# Side-chain swaps in a minibinder against a YbjN domain-containing protein

The target was a YbjN domain-containing protein from Rhodobacterales.

Target sequence: MFLKWSLLALLVSAPAFAQEMTPKAEYSPQMVALEAALDRQGTVDRGWRAHGEPVLYGALSAVTHIVHYRAYFEDCAAQTDCQRVDFLAKYDAASYTKDPDRLELFMAEHPGARVAYHVSEPVMIVQMSASLDPALSKKDIRQIVTSWSALLYDVNNDLYLPNITSN

Starting minibinder: MSDLDDPNRPLNIEEDLDEFNRRGYEVVMTPIPGSKLANVTVYRNDGSREPEVTYQFVRRADAFAILARLI

Predicted structure:
Amino acid sequence: MFLKWSLLALLVSAPAFAQEMTPKAEYSPQMVALEAALDRQGTVDRGWRAHGEPVLYGALSAVTHIVHYRAYFEDCAAQTDCQRVDFLAKYDAASYTKDPDRLELFMAEHPGARVAYHVSEPVMIVQMSASLDPALSKKDIRQIVTSWSALLYDVNNDLYLPNITSN
Amino acid sequence: MSDLDDPNRPLNIEEDLDEFNRRGYEVVMTPIPGSKLANVTVYRNDGSREPEVTYQFVRRADAFAILARLI
């Protein structure tokens, strides 16, 4: 029994070199509520960026396709008190319209959405940011997820070439 | 006739451009004719002449937020 604890103490001694054994920071209540709301809409898994910043890897059904996205937590004090979330989804640019008039109309109808086409990695990028102010209720957090899900639906409904029913 | 009168000149939000310049980048916006959208090209400001990256069909107001996430 003491030999088991001695071996665990050796593992704990390894964390004296800090970074391999340090636990990831726990999510704040807003971050947990956001994760739970995303999980109701699809799948979501926790991850961490190279410097310990939290990120969610998610997937949602949007019209005809499953859309994979990331939710980057930002403005974090000690990795647990993040004040903002940045959603990012990447699409195969070849499958989506490059008509400037249609894109301009879409962006005017979705003023919170940010769209860009990366030239050398031919992807369409869609972003949305939201505040995670500690004063936000669980209902407010659910509305963030509703807005993100609705945006992903409208991208596939309005910009995905096979779904554009031009007359 | 000055560069300041050029409709193709860079983004009007000088604070954003100054921040990218401090990070080692120059950002050039090229309007798409007949559109409120532009193409955004990022250069290193270390004398390199090749673009670091180009993004198409960007609202000018979104340029900083898009670039800050993607650079």

All structures and outcomes here were computed, so every statement about binding reflects a prediction and not a measurement.

## 1. Ser35Asn/Lys36Gln/Ala65Tyr

In a binder loop, Ser35 grazed the target's Pro100 and Glu104, while Lys36 lay against Glu104 and hydrogen-bonded to it through its own backbone. Ala65, in the binder's second helix, touched target Arg114.

The predicted effect was neutral, so the starting design remained the template, the best design so far. Asn35 rested on Glu104, Gln36 kept the backbone bond, and Tyr65 also reached target Gln127. Lost contacts with target Ile125 and Tyr72 may have offset these gains.

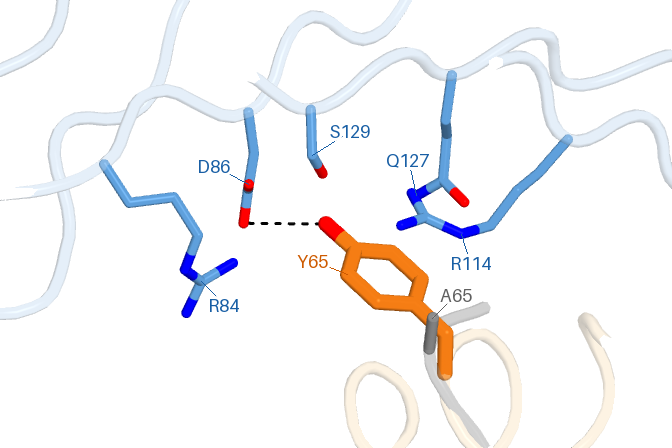
Ala65Tyr near target Arg114 and Gln127, with the old side chain in gray, the new one in orange and target residues in blue. Dashes in these pictures mark polar contacts in a single prediction; the description keeps to bonds found in a majority of the models.

## 2. Asp62Asn

Asp62, in the binder's second helix, lay against target Arg114. This swap was predicted to destabilize the complex severely, and no reliable binding mode emerged. Asparagine has nearly the same shape but no charge, which suggests that a negative charge beside the arginine mattered.

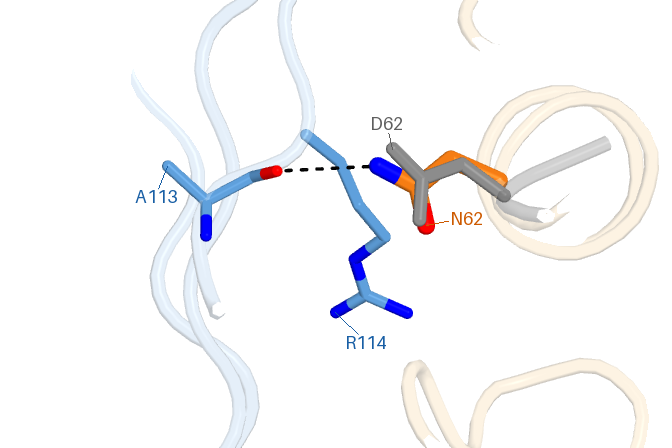
Asp62Asn beside target Ala113 and Arg114.

## 3. Leu37Ala/Val53Ile/Asp62Asn

The binder's loop residue Leu37 sat on Leu103, Glu104 and Met107 of a target helix. Val53, in its third strand, touched target His118, and Asp62 met Arg114.

The variant underperformed badly in silico and could not be placed with confidence. Asp62Asn had done as much alone, so little could be learned about the other swaps.

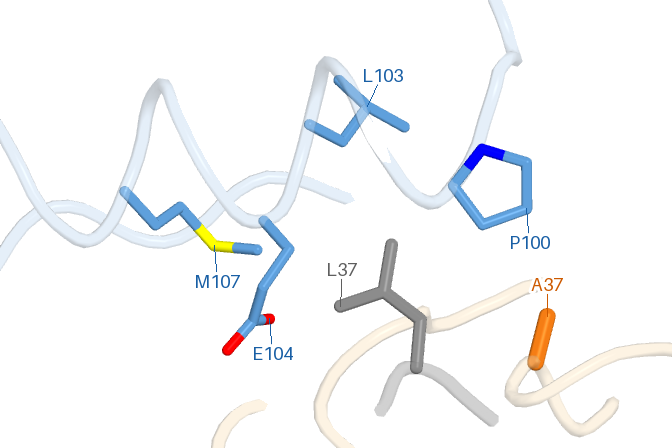
Leu37Ala facing target Leu103, Glu104 and Met107.

## 4. Gln56Val

Binder Gln56, in the third strand, paired backbone to backbone with target Tyr117 and leaned on Val119. Valine here was expected to hurt, and the binder's position became uncertain. Valine usually suits strands and can make the same backbone bonds, so the contacts offered no clear explanation.

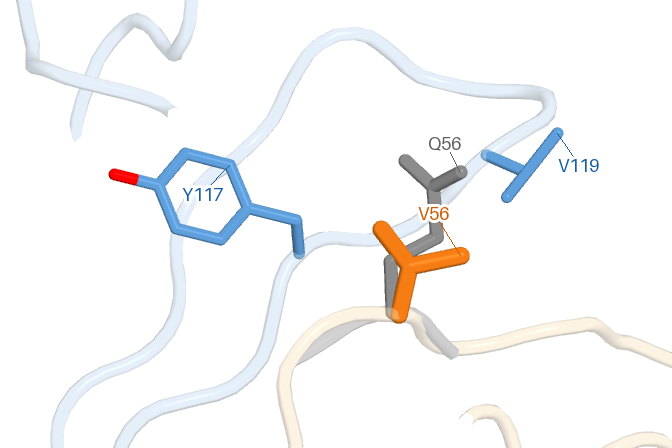
Gln56Val next to target Tyr117 and Val119.

## 5. Ile66Trp

From the binder's second helix, Ile66 pressed against target Arg114 and Ala116. With tryptophan the modelled interface deteriorated sharply, leaving no dependable pose. The indole was probably too large for the space between this helix and the target's sheet.

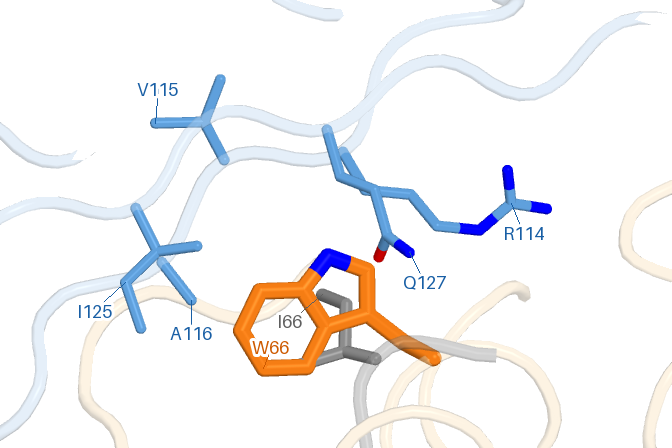
Ile66Trp over target Arg114, Ala116 and Ile125.

## 6. Arg59Met

Arg59, in the loop after the binder's third strand, hydrogen-bonded to the backbone of target Met107, Pro111 and Ala113, and also rested on Met107 and Pro111.

The predicted effect was strongly negative, with no trustworthy complex. Methionine is long and flexible but cannot donate side-chain hydrogen bonds, so it likely lost the hold on those backbone carbonyls.

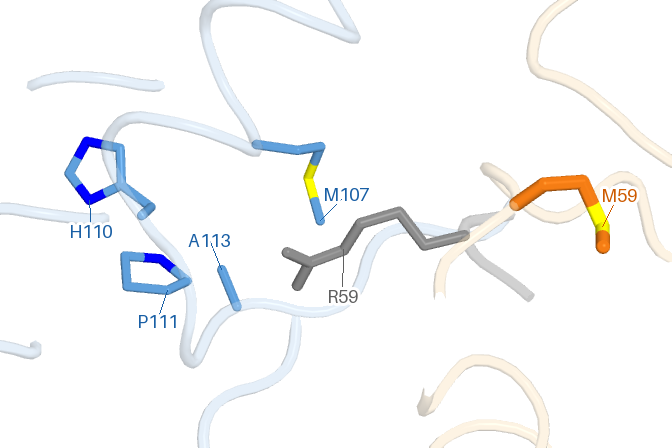
Arg59Met among target Met107, Pro111 and Ala113.

## 7. Leu37Tyr/Tyr55Trp/Phe57Met

Binder Leu37 contacted the target helix around Met107. On the binder's third strand, Tyr55 covered target Ala116, His118 and Ile125, while Phe57 nestled among Lys98, Pro100, Leu103 and Tyr117.

Together these swaps were expected to hurt greatly, and no convincing pose was found. Crowding at 37 or 55 and loss of the ring at 57 were all plausible causes.

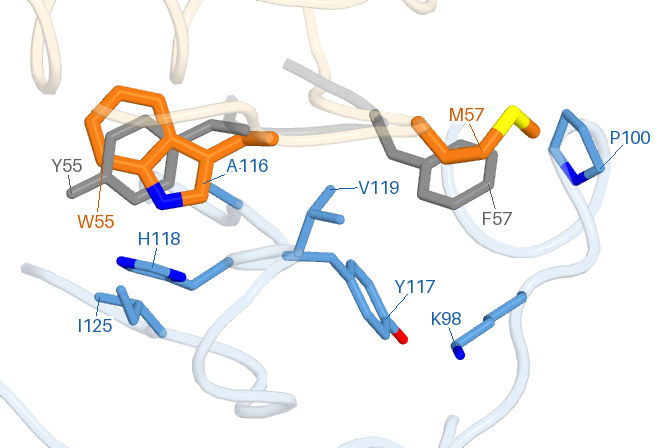
Phe57Met and Tyr55Trp, laid onto the template's pose, near target Pro100, Tyr117, His118 and Ile125.

## 8. Leu70Tyr

Leu70, near the end of the binder's second helix, had no consistent contact with the target. The tyrosine variant outperformed the template in silico and replaced it. Tyr70 had no consistent contact either, so the contacts did not account for the gain.

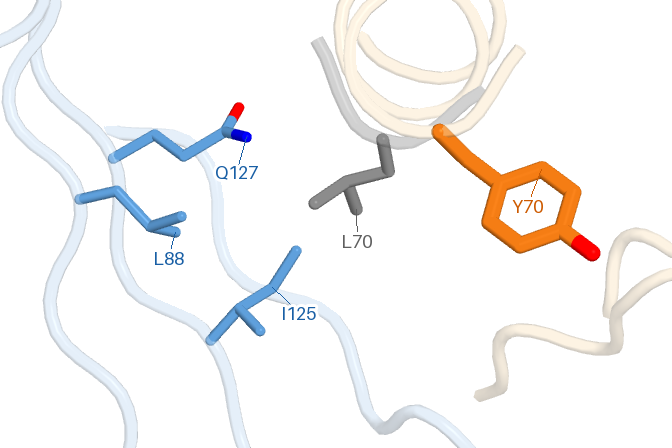
Leu70Tyr with target Leu88, Ile125 and Gln127.

## 9. Tyr55Leu

Binder Tyr55 lay across Ala116, His118 and Ile125 on the target's sheet. With leucine the modelled interface improved, and this variant became the template, keeping Tyr70.

Leu55 still touched Ala116 and His118, while binder Tyr70 now settled on His118 and Ile125 and hydrogen-bonded to target Glu121. The smaller residue apparently made room for that ring. This seemed to outweigh losing binder Val53's contact with His118 and Arg59's bond to Met107.

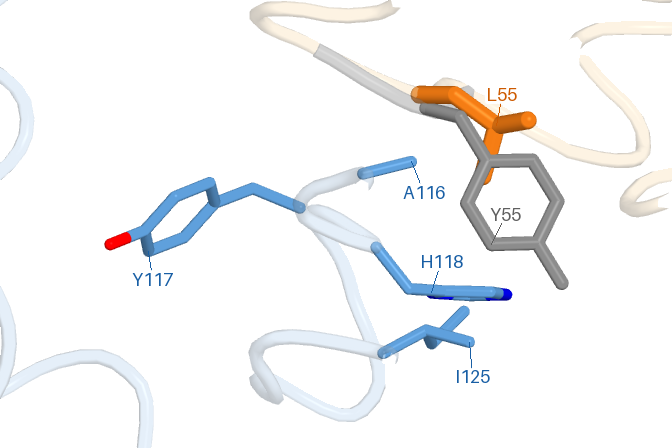
Tyr55Leu against target Ala116, His118 and Ile125.

## 10. Asn8Gln/Lys36Leu/Ile66Asp

Binder Asn8, in the N-terminal loop, had no regular target partner. Lys36 made its backbone bond to target Glu104, and Ile66 touched Arg114.

The combination was predicted to destabilize the complex heavily and yielded no reliable pose. Burying a carboxylate at 66 could have been costly even near an arginine, although that swap was never tested alone.

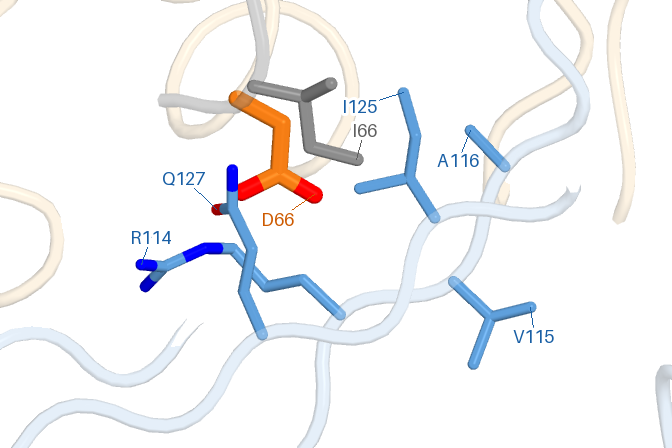
Ile66Asp, laid onto the template's pose, near target Arg114, Val115 and Ala116.

## 11. Phe57Ile

The ring of binder Phe57 sat among target Lys98, Pro100, Leu103 and Tyr117. Isoleucine had a large negative predicted effect.

The binder shifted, leaving Ile57 only brushing target Val115 and Ala116. Binder Val58 now paired with the backbone of Val115, and Lys36 traded its backbone bond to Glu104 for a salt bridge. A short, branched side chain probably could not fill the pocket that held the strand in register.

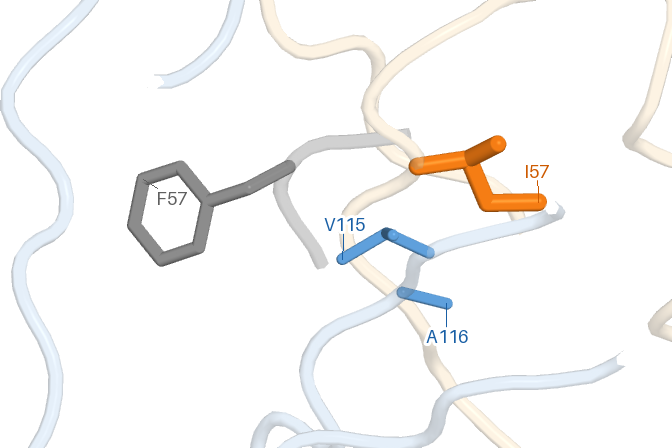
Phe57Ile near target Val115 and Ala116, with the old binder laid onto the new pose.

## 12. Asn8Gln/Leu55Gln/Arg69Asp

Binder Asn8 made no lasting contact, and Leu55 touched target Ala116 and His118. Arg69, in the second helix, formed salt bridges with target Glu74 and Asp86 and lay against Tyr72, though close to the like-charged Arg49.

This variant underperformed by a wide margin in silico, with no credible placement. Asp69 may have been repelled by the acidic pair, and Gln55 made a hydrophobic contact polar, but their effects could not be separated.

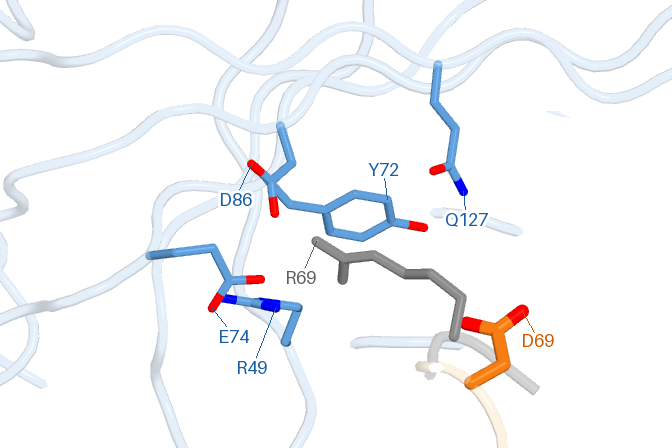
Arg69Asp, laid onto the template's pose, facing target Arg49, Glu74 and Asp86.

## 13. Asp5Arg/Ser35Tyr/Arg69Ile

Asp5, in the binder's N-terminal loop, had no stable target contact. Ser35 hydrogen-bonded to target Glu104 in this template, and Arg69 bridged to Glu74 and Asp86.

The swaps were predicted to stabilize the complex, and all three were carried forward. Arg5 took over the salt bridges, despite the nearby target Arg84, and its backbone bonded to target Arg114 and Ser129. Ile69 rested on target Leu88. Tyr35 spread over target Pro100, Asp101 and Glu104, hydrogen-bonding to Asp101. The acidic pair thus kept a partner while packing grew elsewhere, a likely benefit that could not be assigned to any single swap.

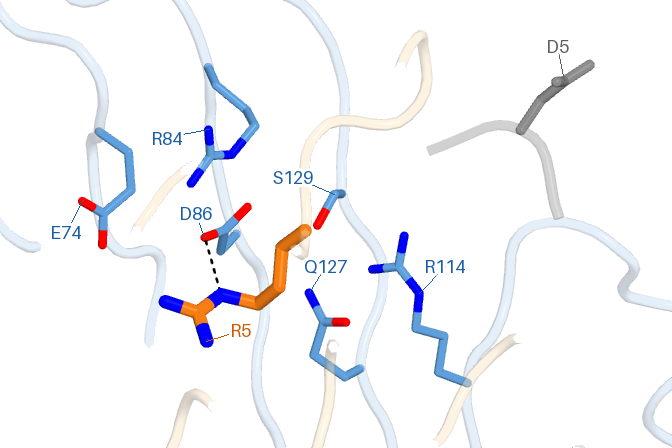
Asp5Arg near target Glu74, Arg84 and Asp86, with the old binder laid onto the new pose.

## 14. Val58Pro

Val58, at the end of the binder's third strand, touched target Ala116. The modelled interface deteriorated drastically with proline, and no firm pose remained. Proline lacks an amide hydrogen and restricts the backbone, so it probably distorted the strand between Phe57 and Arg59.

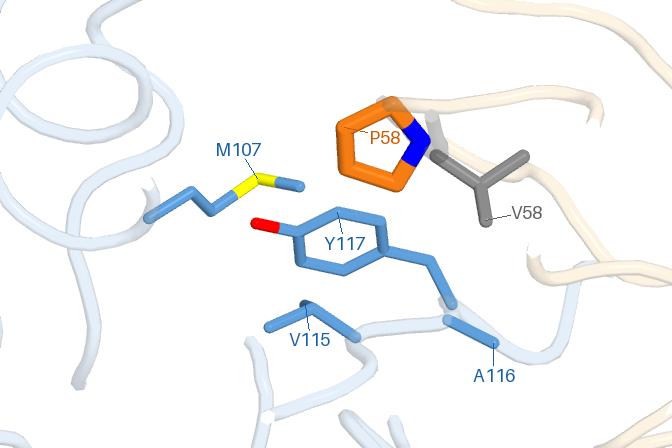
Val58Pro beside target Val115, Ala116 and Tyr117.

## 15. Val53Ser

Binder Val53 made only glancing contact with target His118. Serine was expected to hurt, and the template stayed. Ser53 gained a hydrogen bond to His118, but binder Tyr70 lost one to target Lys90. An exposed hydrogen bond often gains little against water, and serine may also have supported the strand less well.

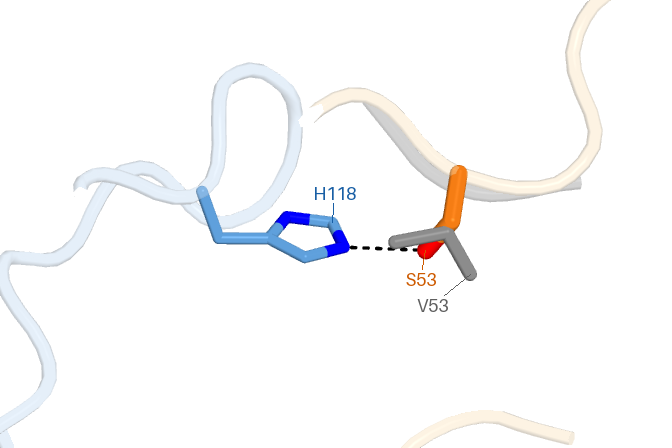
Val53Ser next to target His118.

## 16. Asp3Tyr/Phe57Trp/Ala65Gln

Near the binder's N-terminus, Asp3 skimmed target Arg84. Phe57 contacted target Lys98, Leu103 and Tyr117, and Ala65 touched Arg114.

The predicted effect was negative. Tyr3 found no steady partner, Trp57 exchanged Lys98 for Pro100, and Gln65 hydrogen-bonded to Arg114. Binder Arg5 lost its packing on target Asp86 and its backbone bond to Ser129, so a loosened N-terminal loop may have been the cost, though no single swap could be blamed.

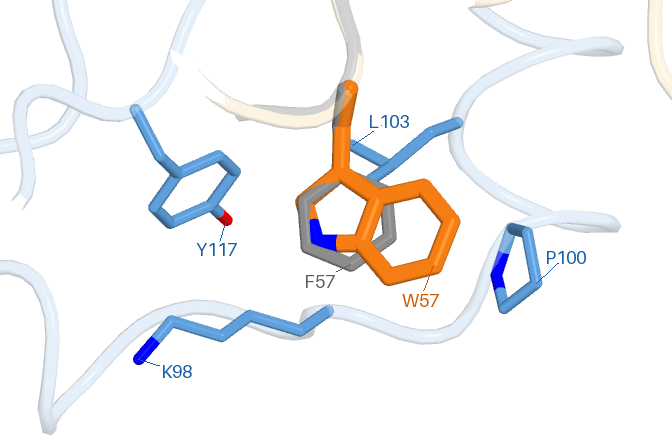
Phe57Trp among target Lys98, Pro100, Leu103 and Tyr117.

## The best design and what the target wanted

Variant 13 was the best overall, carrying Asp5Arg/Ser35Tyr/Tyr55Leu/Arg69Ile/Leu70Tyr. It far outperformed the starting design in silico, with a confidently predicted interface.

Final sequence: MSDLRDPNRPLNIEEDLDEFNRRGYEVVMTPIPGYKLANVTVYRNDGSREPEVTLQFVRRADAFAILAIYI

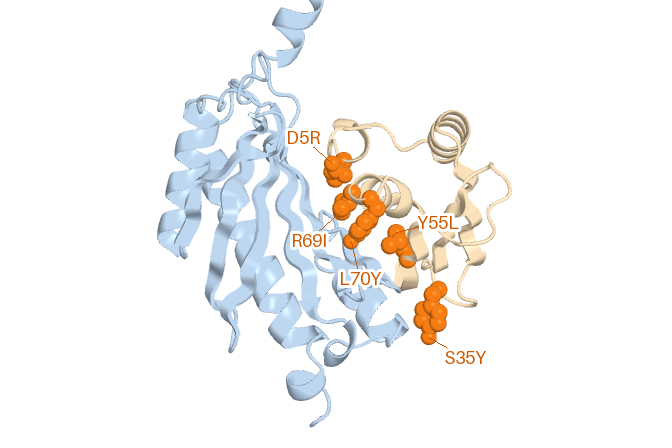
The final complex, with the target in pale blue, the binder in pale orange and side chains that differ from the start as orange spheres.

The predictions favored a binder strand paired with target Tyr117 and Val119 through the backbones of Gln56 and Thr54. Around it they favored Phe57 in the pocket by target Leu103 and Tyr117, Arg59 donating hydrogen bonds to the target backbone near Met107, and acidic Asp62 beside target Arg114. Over the target's sheet, they preferred medium-sized hydrophobic residues at binder positions 55 and 66, with Leu55 apparently leaving room for Tyr70 to reach target His118, Glu121 and Ile125.

As a set, they also favored Arg5 at the target's Glu74 and Asp86, Ile69 on target Leu88, and Tyr35 on the target helix beside binder Leu37.

The single swaps argued against removing the charge at binder position 62, the hydrogen-bond donor at 59 or the ring at 57, and against tryptophan at 66, proline at 58, valine at 56 or serine at 53. Adding a contact did not by itself guarantee better predicted binding, especially when others were lost along the way.